# Minibinder replacements against a Brachyspira aalborgi ankyrin repeat domain-containing protein

Target sequence: MSCAMDFREFNTNKGEIIIPNNKEELELMQACKNGDLEKVKSLVEANKYNNNILKKAKSIALSNLRLDVVSYIQKEMAKNDLDKILPKDDHTDLQ

Starting binder sequence: MSEEELEKLFEEFAEELLDVSIEEMMRALEELSKLIVEYTKEEYLELREEGMSKREARRKARELAFFLFKLWDRVRERLVKHRKKKAKEEEESQ

Computed backbone of the complex, before any changes:
């Protein structure tokens, strides 16, 4: 096990420590810290992140003053909230 | 409310935020995104009360939400562009 890669935790300016649970979460949180908006968009489009994870990613982006990333994640969280309050189509799978 | 009226409201919202602090701008954008969700929920419920099926009411409410989030994006882009312009002007006027 390599200790040189132990920077997989993220600190917020409120003292919170955020540890990703898998590779996809790590990639998102790294992109947010780095302010790489295009990478963040690509990851969110390719993966399904719930709002618990997106909130953590937003905190990391905000702590690093990546405001365009914060705004993007904020919109995605709202879209996920919209999906939760609109009923899913019960008849999509008619097997 | 018509799409033209919604566009005007979002433009007026942006104009009120051009010169506020970054923190106030970010809070306002977050609140606007929450209002879009609530407005869309109310539209869905109204369509359902009028007898529309779940499938059709969801489709129409989602179309409205997508339109409003496009307006939200336009507001954000305007505010970010304005702040970049102000920062550049201050740097040049040292």
């Amino acid at each position: 096990m390599s200790c040189a890669m132990d920077f997989r935790e993220f600190n917020t300016n409120k003292g919170e420590i955020i540890i990703p649970n898998n590779k996809e979460e790590l990639e998102l949180m790294q992109a947010c810290k780095n302010g790489d908006l295009e990478k963040v968009k690509s990851l969110v489009e390719a993966n399904k992140y719930n709002n618990n994870i997106l909130k953590k990613a937003k905190s990391i982006a905000l702590s690093n003053l990546r405001l365009d990333v914060v705004s993007y994640i904020q919109k995605e969280m709202a879209k996920n909230d919209l999906d939760k309050i609109l009923p899913k189509d019960d008849h999509t799978d008619l097997q | 409310m018509s799409e033209e009226e919604l566009e005007k409201l979002f433009e007026e919202f942006a104009e009120e935020l051009l010169d506020v602090s970054i923190e106030e701008m970010m809070r306002a954008l977050e609140e606007l995104s929450k209002l879009i969700v609530e407005y869309t929920k109310e539209e869905y419920l109204e369509l359902r009360e009028e007898g529309m099926s779940k499938r059709e009411a969801r489709r129409k409410a989602r179309e409205l939400a997508f339109f409003l989030f496009k307006l939200w994006d336009r507001v954000r882009e305007r505010l970010v562009k304005h702040r970049k312009k102000k920062a550049k002007e201050e740097e040049e006027s040292q």

The site runs along the target's helices, from L67 past S71, K75 and A78 to L82, and into the loop at L86 and P87. Helices 2 and 3 of the 94-residue binder cover it, with salt bridges from binder E30, R62 and D73 to target K58, D83 and K75, respectively.

All structures and binding outcomes here are computed predictions, not measurements. Each variant is compared with its parent, the best design up to that point.

## R55→N

R55→N leaves predicted binding about unchanged. On helix 3, the arginine only grazes target D89, and the shorter, neutral asparagine makes no lasting contact, so little seems to be at stake. The starting design remains the parent.

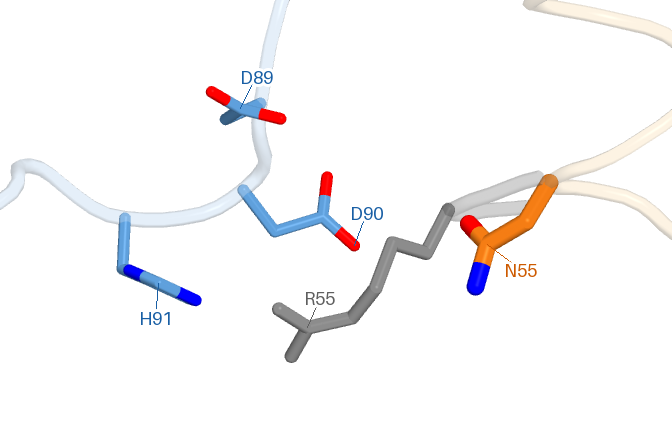
R55→N near target D89, D90 and H91, with the old side chain gray, the new one orange and target residues blue. In every panel, a dashed line is a polar contact in that particular model; some don't hold up in repeat predictions, and the text doesn't count them.

## R83→V

The R83→V variant looks like a large improvement in predicted binding. The arginine, on helix 3, has no stable contact, whereas valine packs against target L67. Binder M26 also gains a backbone hydrogen bond with target Q74. A compact nonpolar group probably suits the neighboring leucine better than a long, charged one. This variant becomes the parent.

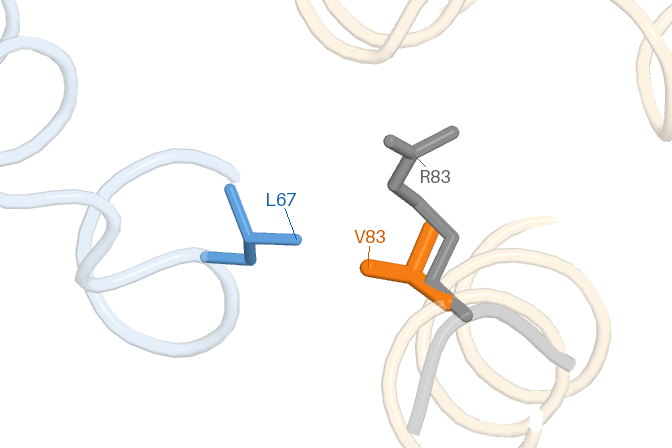
R83→V beside target L67, with the old binder laid onto the new pose.

## F69→L

In terms of predicted binding, F69→L is a big step backward. The phenylalanine on helix 3 rests against target K75 and A78, while leucine only skims these and K79. Binder S33 gains a hydrogen bond to target Q74, but the contacts that came with V83 disappear. Leucine is hydrophobic too, so the ring's size and flat shape probably matter.

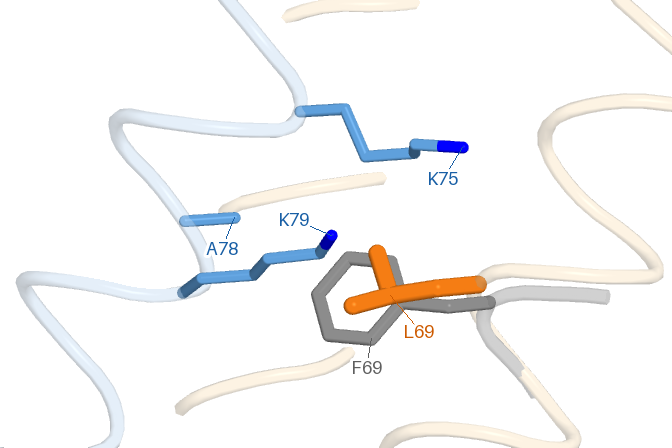
F69→L with target K75, A78 and K79.

## S33→N

For S33→N, the computed verdict is a heavy loss. The serine on helix 2 lightly touches target Q74 and A78, and with asparagine no reliable bound arrangement emerges. The gap between the helices may be too narrow for the larger amide.

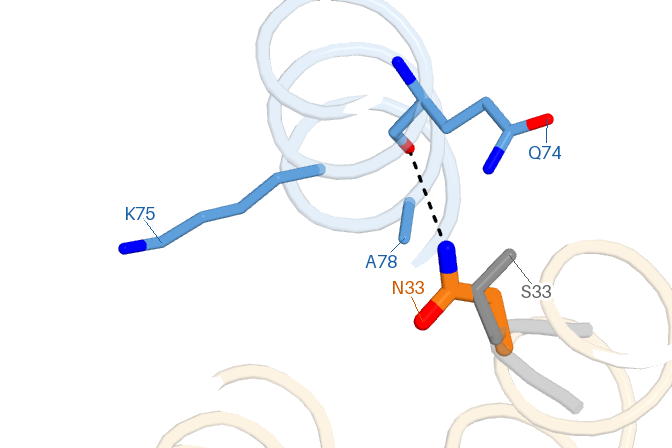
S33→N with target Q74, K75 and A78.

## V80→A

V80→A sharply weakens predicted binding. The valine on helix 3 only brushes target L67 and D68, and alanine loses even that. Binder S33 gains a hydrogen bond to target Q74, but binder M26 loses its own, and binder I22 and V83 both leave target L67. Despite its light contact, valine may support the whole hydrophobic cluster at this end.

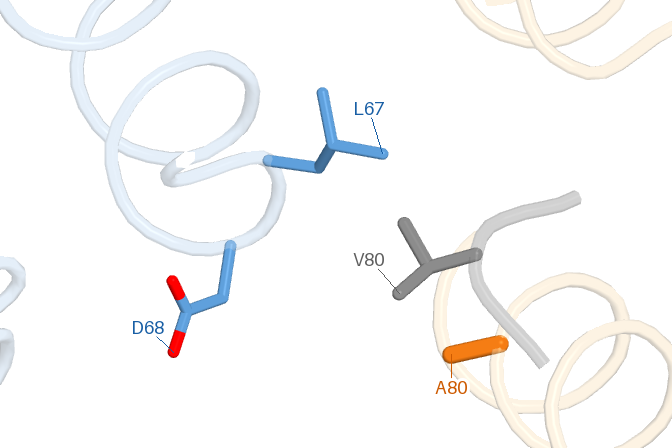
V80→A with target L67 and D68.

## S33→Y

The S33→Y variant looks far worse than the parent in the prediction. A bulky aromatic ring replaces the serine next to target Q74 and A78, and the binder can no longer be placed with confidence. Tyrosine keeps a hydroxyl group, but as with asparagine, crowding is a plausible cause.

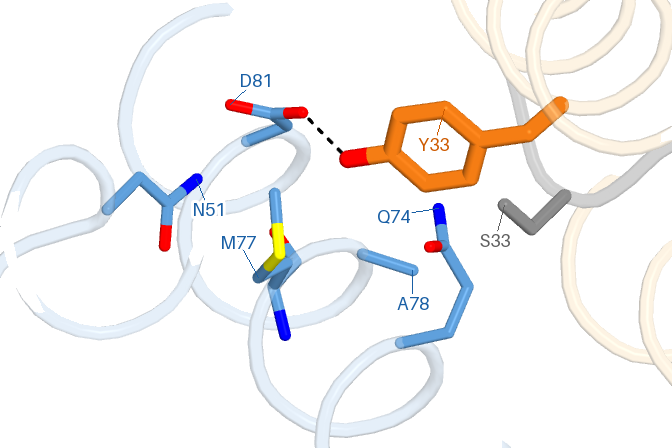
S33→Y with target N51, Q74, M77, A78 and D81.

## W72→F

For predicted binding, W72→F is a clear improvement over the parent. The tryptophan on helix 3 lies against target S71, Q74 and K75, and phenylalanine keeps S71 and K75. Nearby, binder E23 and M26 pick up target L65, while binder M25 takes over from I22 and V83 at target L67. The smaller ring may let helix 2 settle more favorably against these leucines. The parent now carries R83→V/W72→F.

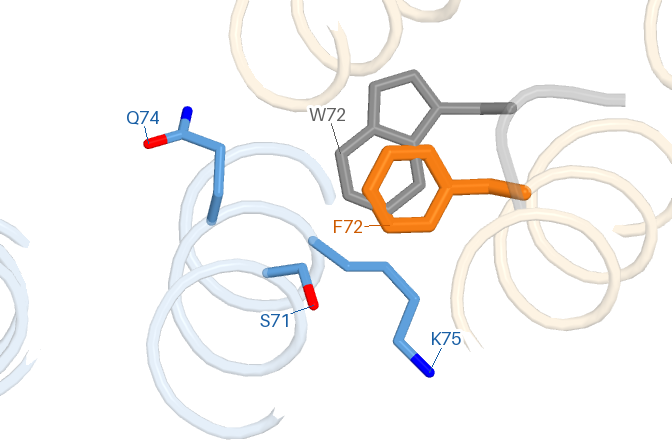
W72→F with target S71, Q74 and K75.

## K88→R

K88→R comes out neutral in the prediction. Neither residue at this helix 3 position holds a contact with the target, and the positive charge is preserved. A salt bridge forms between binder R55 and target D89 while one between binder R58 and target D90 breaks, perhaps an even trade. The parent keeps K88.

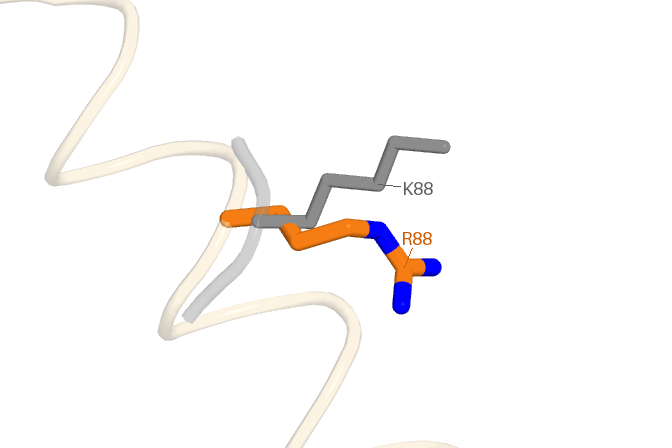
K88→R, with no target residue close enough to be drawn.

## S33→D

S33→D greatly weakens predicted binding. The serine's light contact with target Q74 and A78 gives way to a complex with no dependable geometry. Burying a charge could be costly, but neutral asparagine and tyrosine also fare badly, so added size is the simpler explanation.

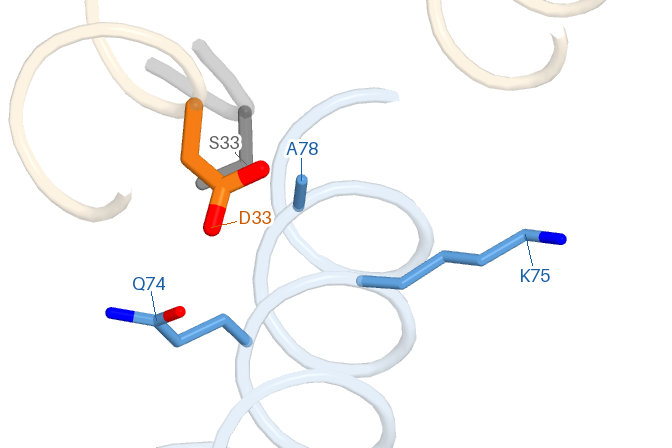
S33→D with target Q74, K75 and A78.

## S33→L

The S33→L variant looks like a major setback for predicted binding. Leucine does pack against target Q74, K75 and A78, going beyond serine's faint touch. However, binder E23, M25 and M26 lose target L65, L67 and L62, respectively, although binder I22 regains L67. The extra bulk may wedge the helices out of position, so that better local contact costs packing elsewhere.

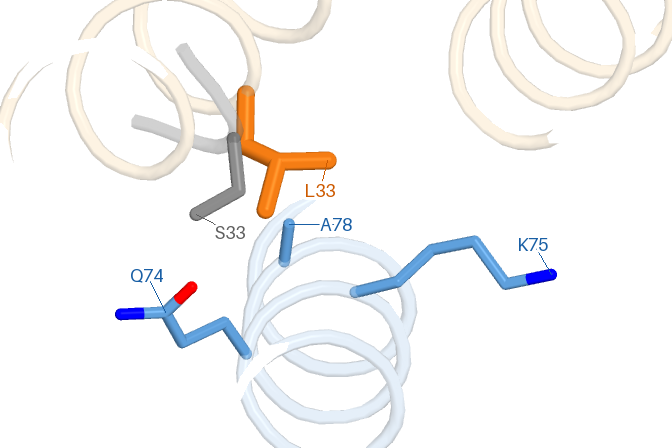
S33→L with target Q74, K75 and A78.

## E23→D

In terms of predicted binding, E23→D is a step backward. The glutamate on helix 2 packs against target L65, presumably through its methylene groups. Aspartate, one carbon shorter, has no lasting contact. It also holds its charge nearer the backbone and is less favorable in a helix, either of which could contribute.

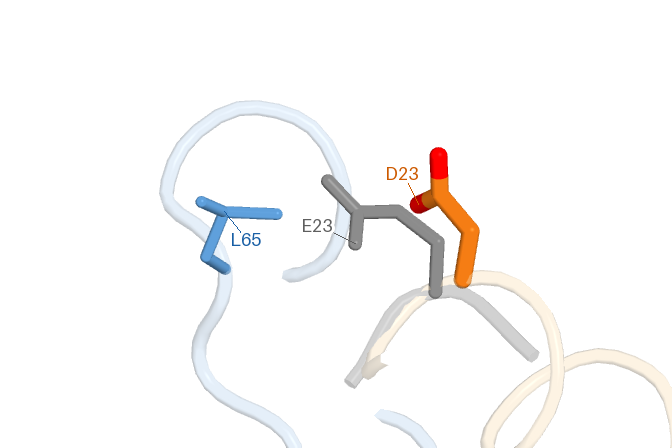
E23→D beside target L65.

## R55→K

The computed verdict on R55→K is neutral. In this parent the arginine just reaches target D93, and lysine keeps the charge but has no regular partner. Binder M26 adds a contact with target R66 without evident benefit. The parent retains R55.

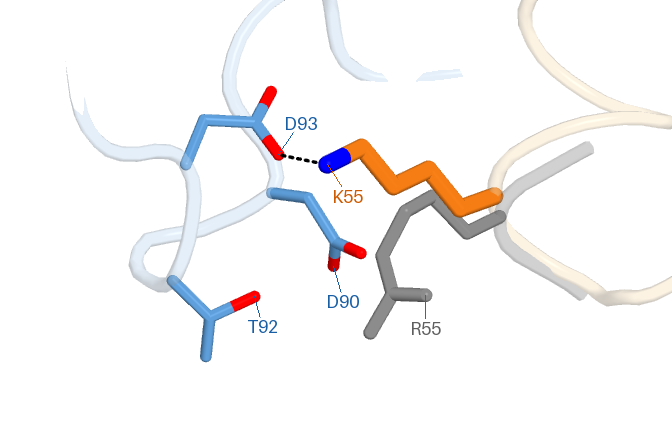
R55→K near target D90, T92 and D93.

## F69→Q

F69→Q is predicted to weaken binding severely. The phenylalanine covers target K75, A78 and K79, and with glutamine there is no trustworthy placement of the binder. An alanine and the hydrocarbon stems of two lysines make a largely nonpolar surface, which a broad ring probably fits better than either glutamine or leucine.

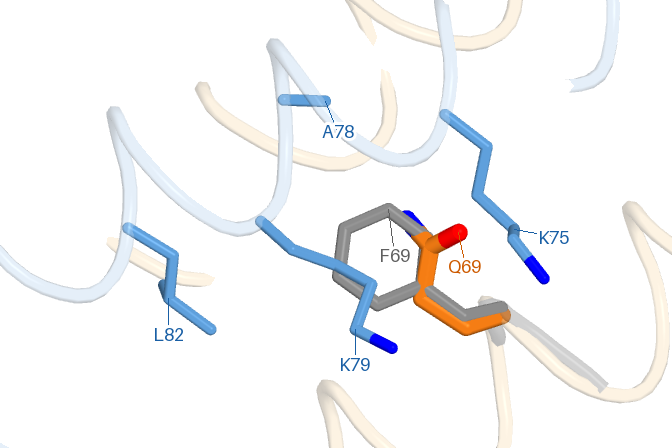
F69→Q with target K75, A78 and K79, the variant laid onto the parent's pose.

## R55→H

The R55→H variant looks like a wash in the prediction. Histidine grazes target D93 much as arginine does, and the salt bridge from binder R58 to target D90 is lost at no apparent cost. Position 55 seems too peripheral for its charge or shape to matter much, and the parent stands.

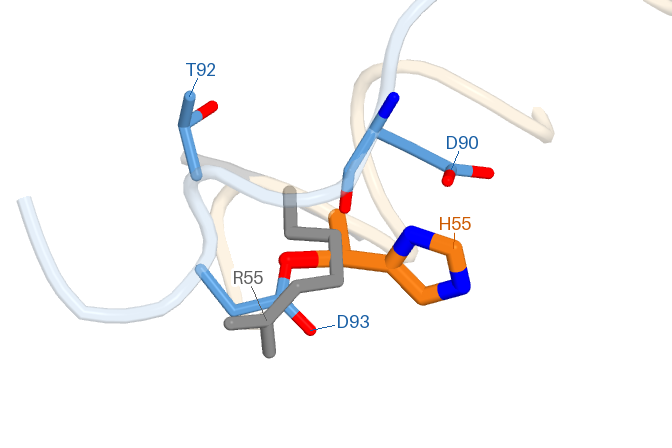
R55→H near target D90, T92 and D93.

## E23→S

For predicted binding, E23→S is neither a gain nor a loss. Serine keeps only a trace of glutamate's packing on target L65, so neither a long side chain nor a negative charge appears necessary. The aspartate penalty may be particular to that residue, and the contacts alone do not explain it. E23 stays.

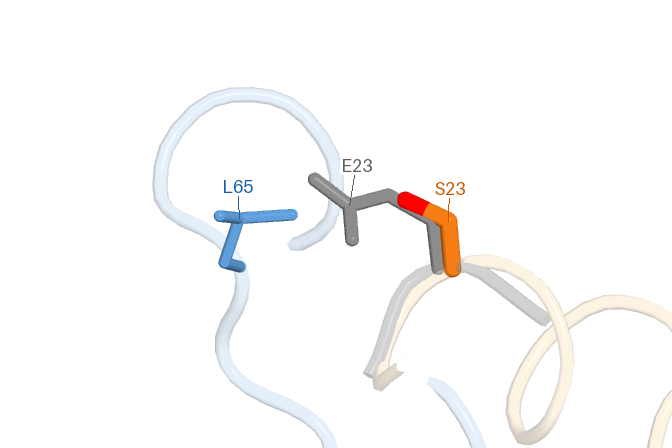
E23→S beside target L65.

## M26→G

M26→G comes out about even in the prediction. The methionine on helix 2 packs against target L62, L65, L67 and V70, while glycine merely approaches L67 and V70. Binder E23, R58 and F72 also lose target L65, D90 and S71, respectively. Binder I22 moves onto target L65 and L67, which may compensate, though the contacts do not fully account for such tolerance. The parent keeps M26.

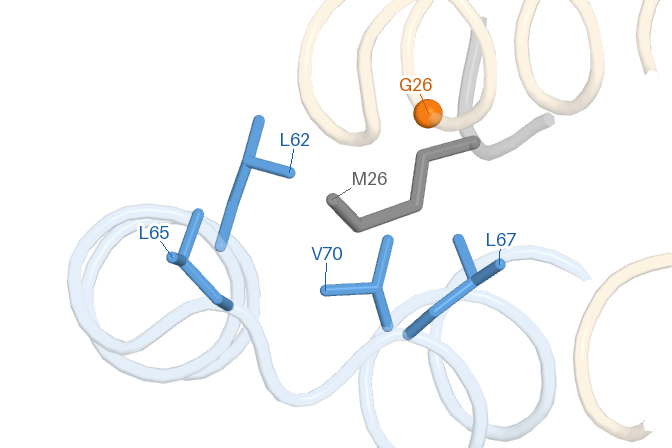
M26→G with target L62, L65, L67 and V70.

## F72→Q

F72→Q greatly weakens predicted binding. Phenylalanine packs against target S71 and K75, whereas glutamine leaves the binder's placement uncertain. Tryptophan and phenylalanine both support a bound structure, which suggests that this position needs a ring's nonpolar surface more than a flexible, polar amide.

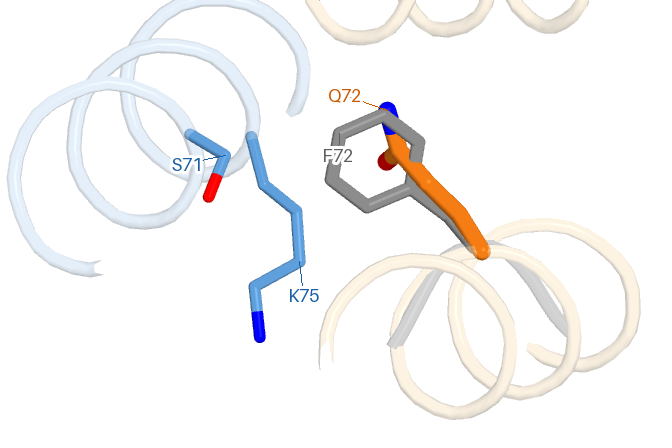
F72→Q with target S71 and K75, the variant laid onto the parent's pose.

## The R83→V/W72→F design

The best design overall carries R83→V/W72→F. It is predicted to bind far better than the starting design, with a confidently modelled interface.

Final binder sequence: MSEEELEKLFEEFAEELLDVSIEEMMRALEELSKLIVEYTKEEYLELREEGMSKREARRKARELAFFLFKLFDRVRERLVKHVKKKAKEEEESQ

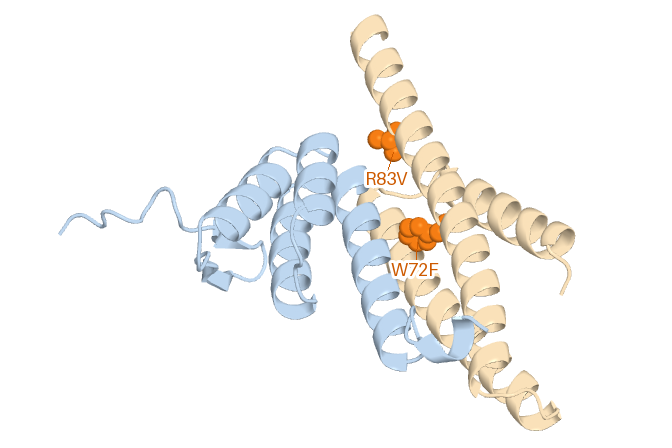
The whole final complex, with the target pale blue, the binder pale orange and the side chains that differ from the start as orange spheres.

## What the target wants from a binder

The predictions favor aromatic rings at binder 69 and 72, against the target helix from S71 to K79. Phenylalanine is the best residue tried at both. Glutamine is one to avoid at either, and leucine is a poor substitute at 69. Across on helix 2, position 33 should stay small, since asparagine, aspartate, leucine and tyrosine all fare far worse than serine.

Near target L67, the predictions favor valine over alanine at binder 80 and over arginine at 83. V83 no longer packs on L67 in the final model, so removing arginine may be part of its benefit. Binder M25 and M26 cover this hydrophobic patch, yet 26 tolerates glycine. Binder 23 accepts glutamate or serine, while aspartate is disfavored.

The final model also has salt bridges from binder E30, R62 and D73 to target K58, D83 and K75, and packs binder V37, K41, Y44 and A65 against target A78, I85, L86 and L82, respectively. None of these positions is varied, so their importance is untested. The replacements at binder 55 and 88 make little predicted difference, and the bridge from binder R58 to target D90 appears dispensable.